Biochemist: The target is an archaeal thioredoxin: MAYKTLTPDNFTNLVNDSKVPVIIDFFADWCGPCKLMTPIFDKLSNVYDGKLNFLKLDTDAHPELAGRFSVQGIPSLIVLNNGSEVGRIVGFAPEQILKQRIDSIIKGL

The starting binder is a nanobody: QVQLVESGGGLVQVGGSLRLSCVVSGSNLIGADMGWYRQAPGKRREMVADIDSDGSTEYAGSVKGRFTISRDNAKKTSYLQMNNVKPEDTGVYYCRLERFASYWGQGTQVTVSS

Structure prediction before any mutation:
Amino acid sequence: MAYKTLTPDNFTNLVNDSKVPVIIDFFADWCGPCKLMTPIFDKLSNVYDGKLNFLKLDTDAHPELAGRFSVQGIPSLIVLNNGSEVGRIVGFAPEQILKQRIDSIIKGL
Amino acid sequence: QVQLVESGGGLVQVGGSLRLSCVVSGSNLIGADMGWYRQAPGKRREMVADIDSDGSTEYAGSVKGRFTISRDNAKKTSYLQMNNVKPEDTGVYYCRLERFASYWGQGTQVTVSS
Repeated sequence: MAYKTLTPDNFTNLVNDSKVPVIIDFFADWCGPCKLMTPIFDKLSNVYDGKLNFLKLDTDAHPELAGRFSVQGIPSLIVLNNGSEVGRIVGFAPEQILKQRIDSIIKGL
Repeated sequence: QVQLVESGGGLVQVGGSLRLSCVVSGSNLIGADMGWYRQAPGKRREMVADIDSDGSTEYAGSVKGRFTISRDNAKKTSYLQMNNVKPEDTGVYYCRLERFASYWGQGTQVTVSS
């Protein structure tokens, strides 16, 4: 299962109306660490199929939406449950560390 | 928390000069690359200048020879000296810091008028 592209137009449908928590990868094309994260994020989107919905947001294309989450560093992975932020991870991390951080954030949800 | 604060923007006449500053808090600059990007209304951000951790620089063709990037690691500051400015240099200028993440500030407006 691959990630979906998040925009202002589909935000309510993909985030607010989601039946499971969502994780949003805030990125930009010029961001070197973001490029290193992309294959890990894609792999993890399959690992969490049915448990956590994976979304990506281009911060250059949608700076107002990035600003609403106070994102001034990328990559930023922000987890939302029922429309509310429950945790975030800033910066590139190896797959094992990233998975451990995600599991910690979604534990008990 | 890593924060970048740009300053020094404002109104400048065509052909004039302006110096932008970017102060970093919440991190040192060791091993980090720094840069400046700009965004004109309705356009995506474009690279202006980069300076790596060892001091090597790179510039956009449109500013080469007119703009100079520098850094002061002790003051946690990056500078962009803008000389001989043109109307197309108008935009919001963002500082960038990159290591394991890329960070930017809120930007400082530069407006070039005749």

How does it sit?

Structural biologist: Every structure and binding outcome here is computed, not measured. Numbering runs sequentially along each chain. The binder's CDR3 loop makes backbone hydrogen bonds from F100 to target F92 and from S102 to target I74. In its framework, W104 lies against target W30 and V71 through I74, while R44 forms a salt bridge with target D29.

Biochemist: What do F to N at position 100 and A to V at 101 do to affinity?

Structural biologist: They raise predicted affinity, making this the incumbent, the design that new replacements build on. N100 keeps the backbone bond to target F92 and adds another hydrogen bond to that backbone. Where alanine only grazed the target, the larger V101 nestles against G73, I74, V90 and G91. Either gain could outweigh the contacts lost at binder positions 102 to 104.

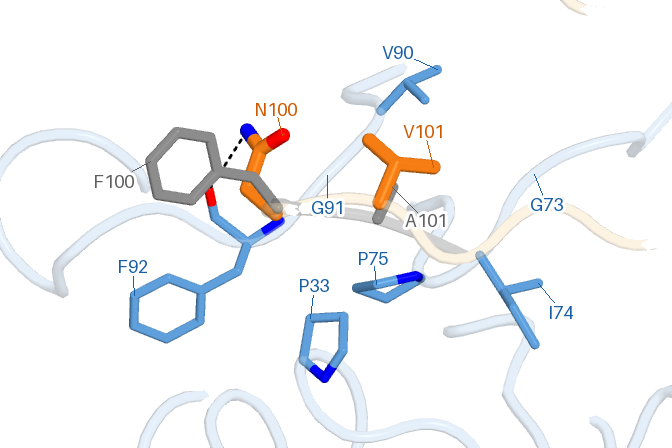
A to V at 101 and F to N at 100 near target I74, V90 and F92, with old side chains gray, new ones orange and target residues blue. The close-ups each come from a single predicted structure, whose polar contacts are dashed; the text goes by what most predictions agree on, which may be fewer bonds.

Biochemist: Should I expect R to K at position 99, S to L at 102 and Y to V at 103 to change binding?

Structural biologist: Yes, for the worse in the model. L102 adds contact with target W30 and I74, but V103 only skims target G73, where tyrosine rested. The binder also loses R44's salt bridge and the contacts of R45 and R96 with target W30, which may explain the decline.

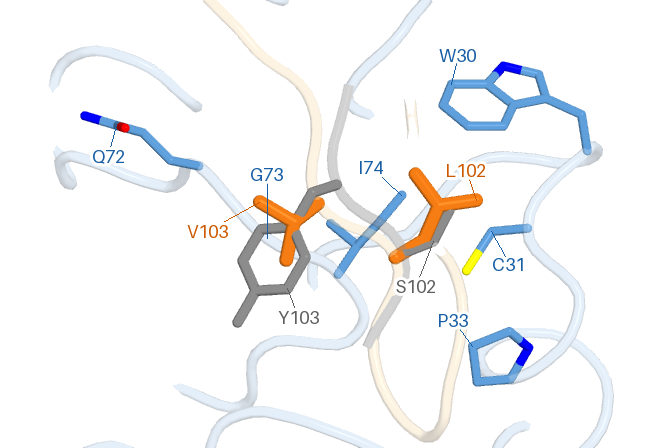
S to L at 102 and Y to V at 103, with target W30, G73 and I74.

Biochemist: If we introduce N to S at position 28, E to K at 58, N to I at 100 and V to I at 101, should the binder improve?

Structural biologist: No, expect a decline. The model cannot place this binder reliably, so there are no new contacts to read. Isoleucine lacks asparagine's hydrogen-bonding amide, but that is only a possible cause.

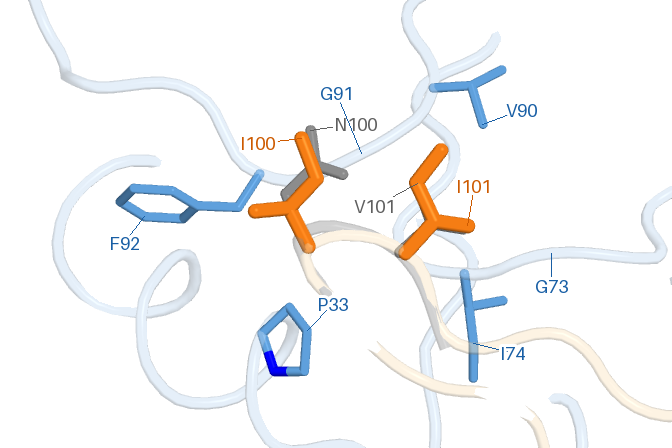
V to I at 101 and N to I at 100, with target I74, V90 and F92.

Biochemist: What do R to E at position 99, N to G at 100 and V to A at 101 do?

Structural biologist: They lower predicted affinity. E99 has no lasting contact, G100 keeps only the main-chain bond to target F92, and A101 merely brushes the patch valine filled. Both gains from the opening round disappear, a likely explanation.

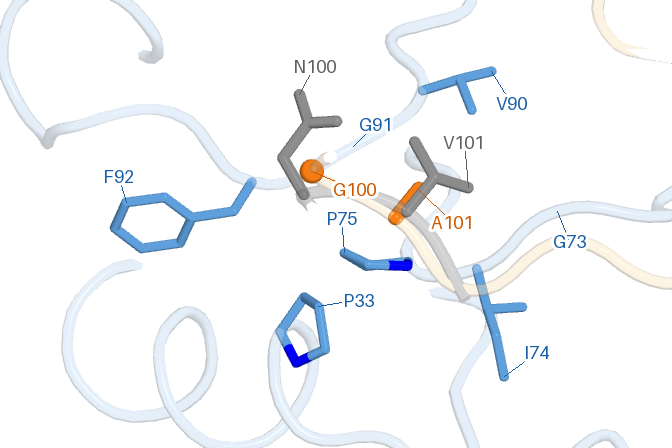
V to A at 101 and N to G at 100, with target I74, V90 and F92.

Biochemist: Would R to I at position 96, R to S at 99, S to M at 102 and Y to T at 103 leave binding intact?

Structural biologist: They change it greatly for the better in the prediction, giving a new incumbent. Serine's side chain met only target C31, whereas M102 spans W30, C31 and P33. A flexible, nonpolar chain plausibly suits that surface, though the credit is shared. I96 and T103 actually touch less than their predecessors. Binder R44 gains contact with target D60, and W104 regains a backbone bond to target Q72.

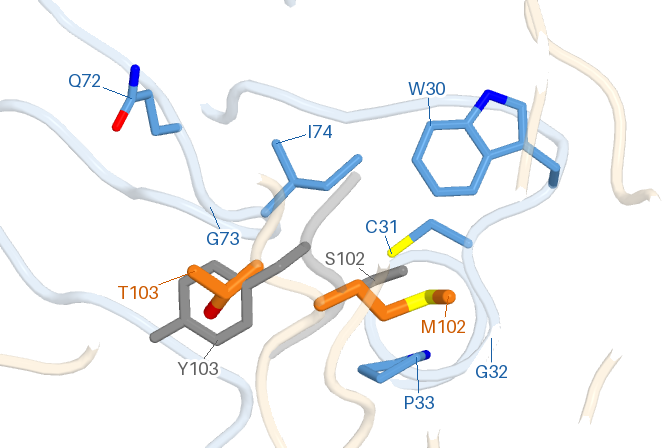
S to M at 102 and Y to T at 103, with target W30, C31, P33 and G73.

Biochemist: Should N to F at position 100, V to I at 101 and M to T at 102 improve it?

Structural biologist: No, expect a steep decline. F100 touches target G91 but loses the extra bond to F92, and the short T102 keeps target W30 while giving up C31 and P33. I101 meets the same residues as valine, so the other two are likelier causes.

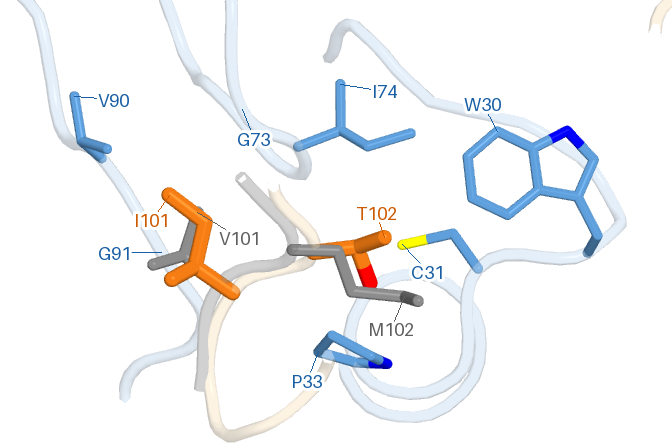
M to T at 102 and V to I at 101, with target W30, P33 and V90.

Biochemist: What happens to affinity with S to R at position 99, N to D at 100, V to R at 101 and T to D at 103?

Structural biologist: It falls sharply in the model. D100 loses the extra bond to target F92, probably because aspartate cannot donate a hydrogen bond as asparagine does. R101 brings charge to a nonpolar patch and loses target G73 and I74. Positions 99 and 103 stay marginal.

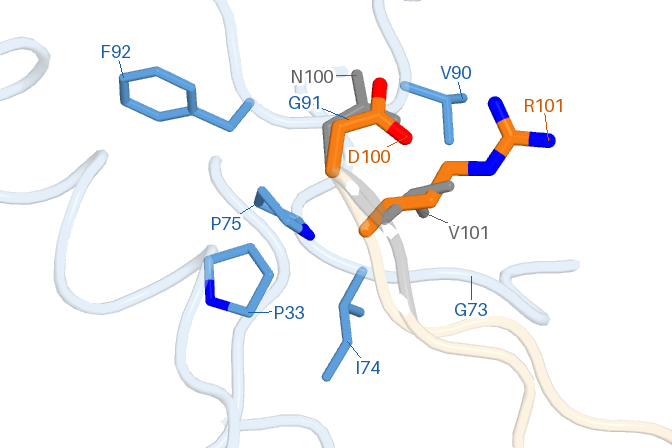
V to R at 101 and N to D at 100, with target I74, V90 and F92.

Biochemist: Do S to R at position 99, M to S at 102 and T to Y at 103 change binding?

Structural biologist: Yes, predicted binding worsens. Y103 recovers target G73, but S102 falls short of target P33, and the binder's recent gains at target D60 and Q72 vanish. I96 remains, so that replacement alone seems insufficient to explain the earlier jump.

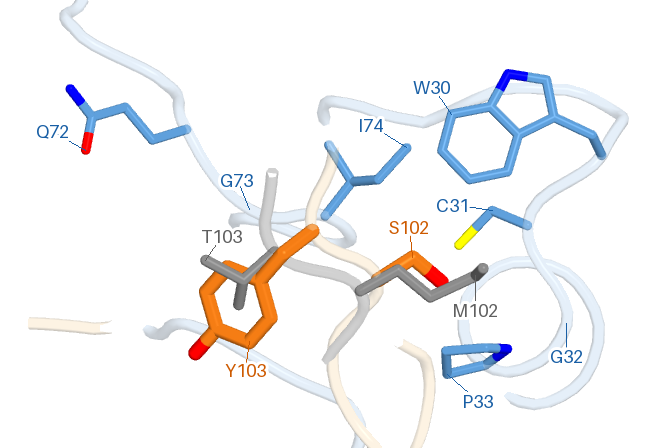
M to S at 102 and T to Y at 103, with target W30, P33 and G73.

Biochemist: Is improvement expected from N to W at position 100, V to I at 101 and T to K at 103?

Structural biologist: No, a decline is expected. W100 leans on target F92 but lacks asparagine's extra hydrogen bond, while contacts at 101 and 103 are unchanged. Aromatic contact appears not to compensate.

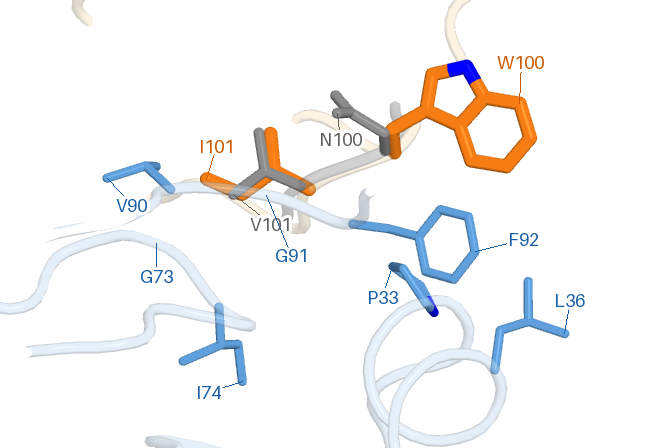
V to I at 101 and N to W at 100, with target I74, V90 and F92.

Biochemist: What do N to S at position 100 and V to I at 101 do to affinity?

Structural biologist: They lower it greatly, by prediction. S100 touches target F92 without making the extra bond, so polarity alone seems insufficient. I101 keeps valine's partners, though its added bulk could also cost something.

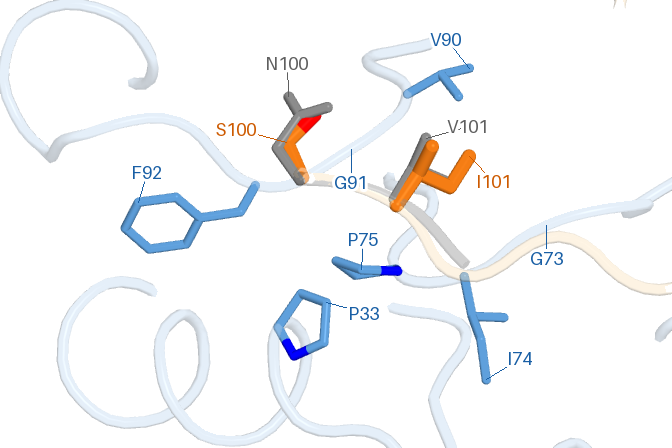
V to I at 101 and N to S at 100, with target I74, G91 and F92.

Biochemist: Should V to A at position 101, M to S at 102 and T to Y at 103 leave binding intact?

Structural biologist: No, expect it to be much worse. Y103 gains target G73 and V90, but A101 makes only glancing contact and S102 loses target P33. Even the unchanged N100 loses its extra bond, suggesting that its neighbours help position it.

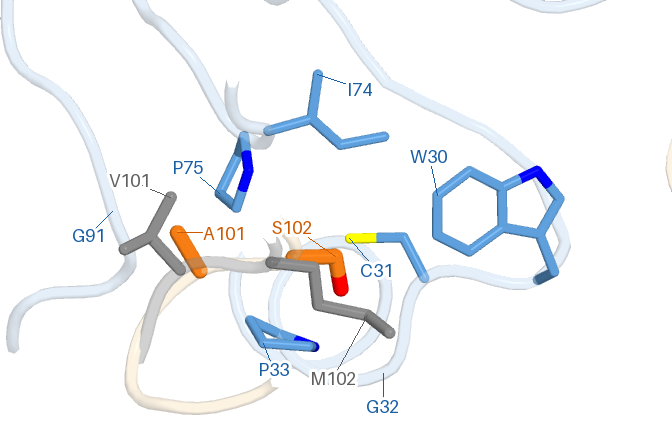
M to S at 102 and V to A at 101, with target W30, P33 and I74.

Biochemist: If we introduce N to V at position 100 and M to L at 102, should the binder improve?

Structural biologist: No, a large drop is predicted. V100 cannot supply the extra bond to target F92, and L102 holds target W30 and C31 but misses P33. Either loss could be responsible.

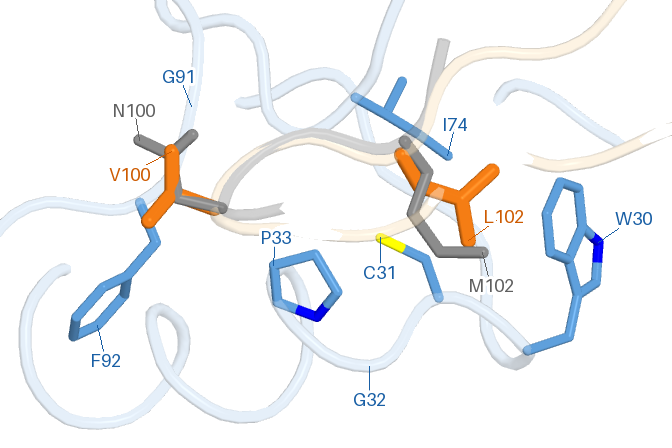
M to L at 102 and N to V at 100, with target W30, P33 and F92.

Biochemist: What do N to S at position 28, L to I at 29 and A to Y at 32 do to affinity?

Structural biologist: They raise predicted affinity, and this becomes the incumbent. These CDR1 residues make no persistent contact with the target before or after, so the contacts do not explain the gain.

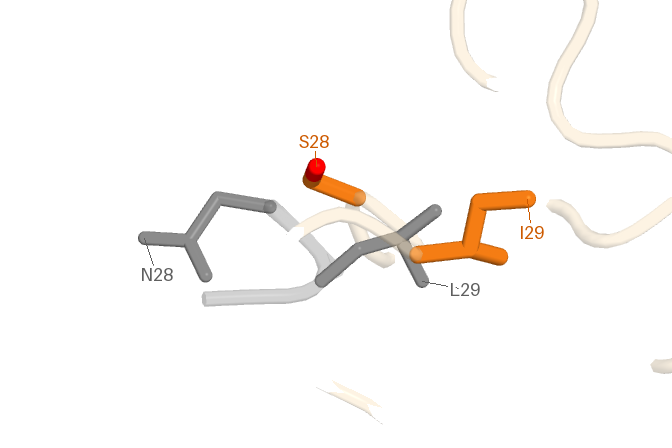
N to S at 28 and L to I at 29, with no target residue close enough to draw.

Biochemist: Will D to S at position 33 and E to K at 58 change binding?

Structural biologist: They leave predicted binding about the same, and the incumbent stays. These binder positions, in CDR1 and CDR2, do not engage the target in either form, which may be why the charge changes matter little.

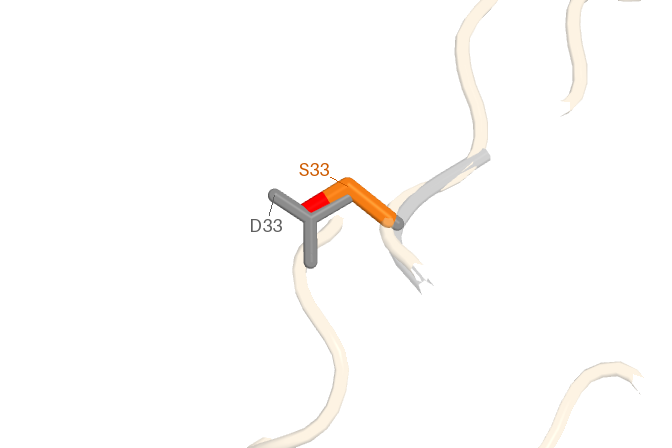
D to S at 33, with no target residue close enough to draw.

Biochemist: Should I to Y at position 96, S to R at 99, N to H at 100 and M to I at 102 improve it?

Structural biologist: No, expect a decline. Y96 settles against target W30, and I102 keeps methionine's partners while adding target I74. However, H100 trades the extra F92 bond for contact with target G91, and binder R45 loses its contact with target W30 and its salt bridge to D60. Those losses may outweigh the new packing.

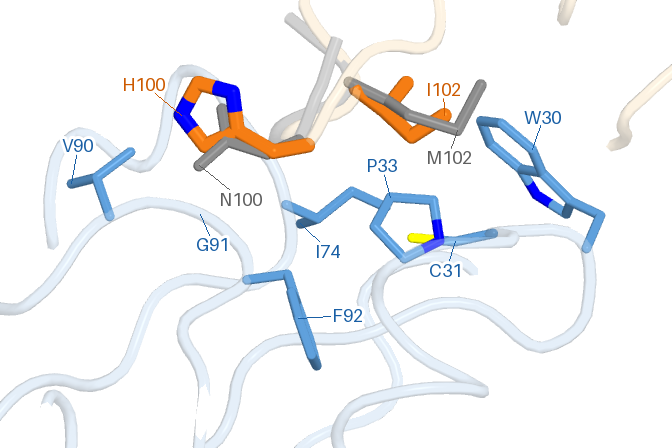
M to I at 102 and N to H at 100, with target W30, I74 and F92.

Biochemist: What do N to Y at position 100, M to I at 102 and T to Y at 103 do to affinity?

Structural biologist: They lower predicted affinity sharply. Y100 loses both hydrogen bonds to target F92, the likeliest cause, since I102 retains methionine's contacts and Y103, like threonine, only skims the target.

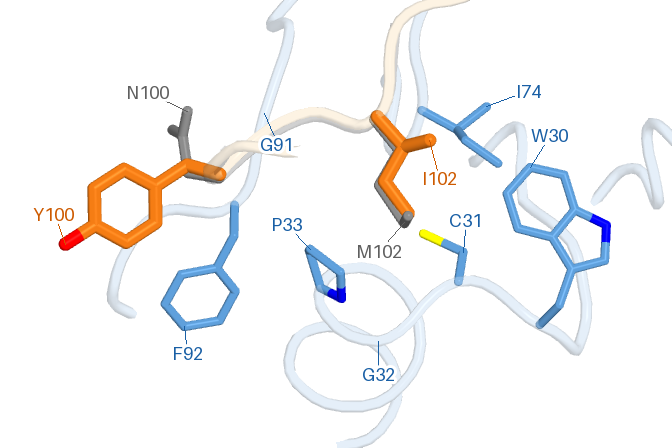
M to I at 102 and N to Y at 100, with target W30, P33 and F92.

Biochemist: Which design comes out best?

Structural biologist: The incumbent, which combines the replacements from rounds one, five and thirteen. It is predicted to bind far better than the start, with a confidently modelled interface. Its sequence is: QVQLVESGGGLVQVGGSLRLSCVVSGSSIIGYDMGWYRQAPGKRREMVADIDSDGSTEYAGSVKGRFTISRDNAKKTSYLQMNNVKPEDTGVYYCILESNVMTWGQGTQVTVSS

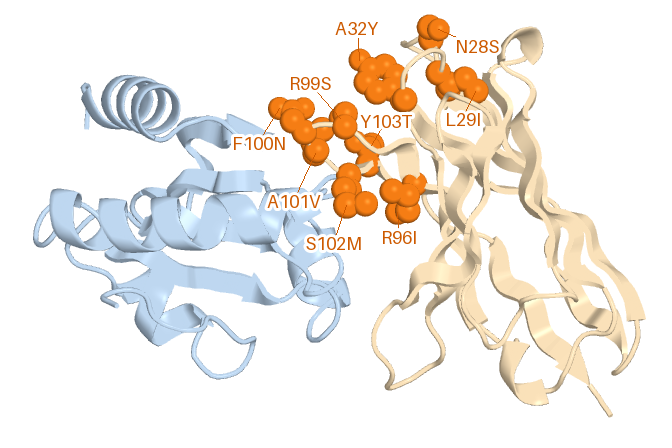
The whole final complex, with the target pale blue, the binder pale orange and side chains that differ from the start as orange spheres.

Biochemist: So what does this target want from a binder?

Structural biologist: The predictions favor a CDR3 that bonds to the exposed backbone of target I74 and F92. They favor asparagine at binder position 100 for its extra hydrogen bond, compact nonpolar valine at 101 against target G73, I74, V90 and G91, and methionine at 102 across target W30, C31 and P33. In the framework, Y37, R45 and W104 gather around target W30, while R44 pairs with target D29 and D58, and R45 with target D60.

They disfavor losing the amide at 100, putting alanine or a charge at 101, shortening 102 and disturbing those salt bridges. Extra contact from tyrosine at 96 or 103 does not rescue such losses. Since no replacement appears alone, each of these preferences is an inference from combinations.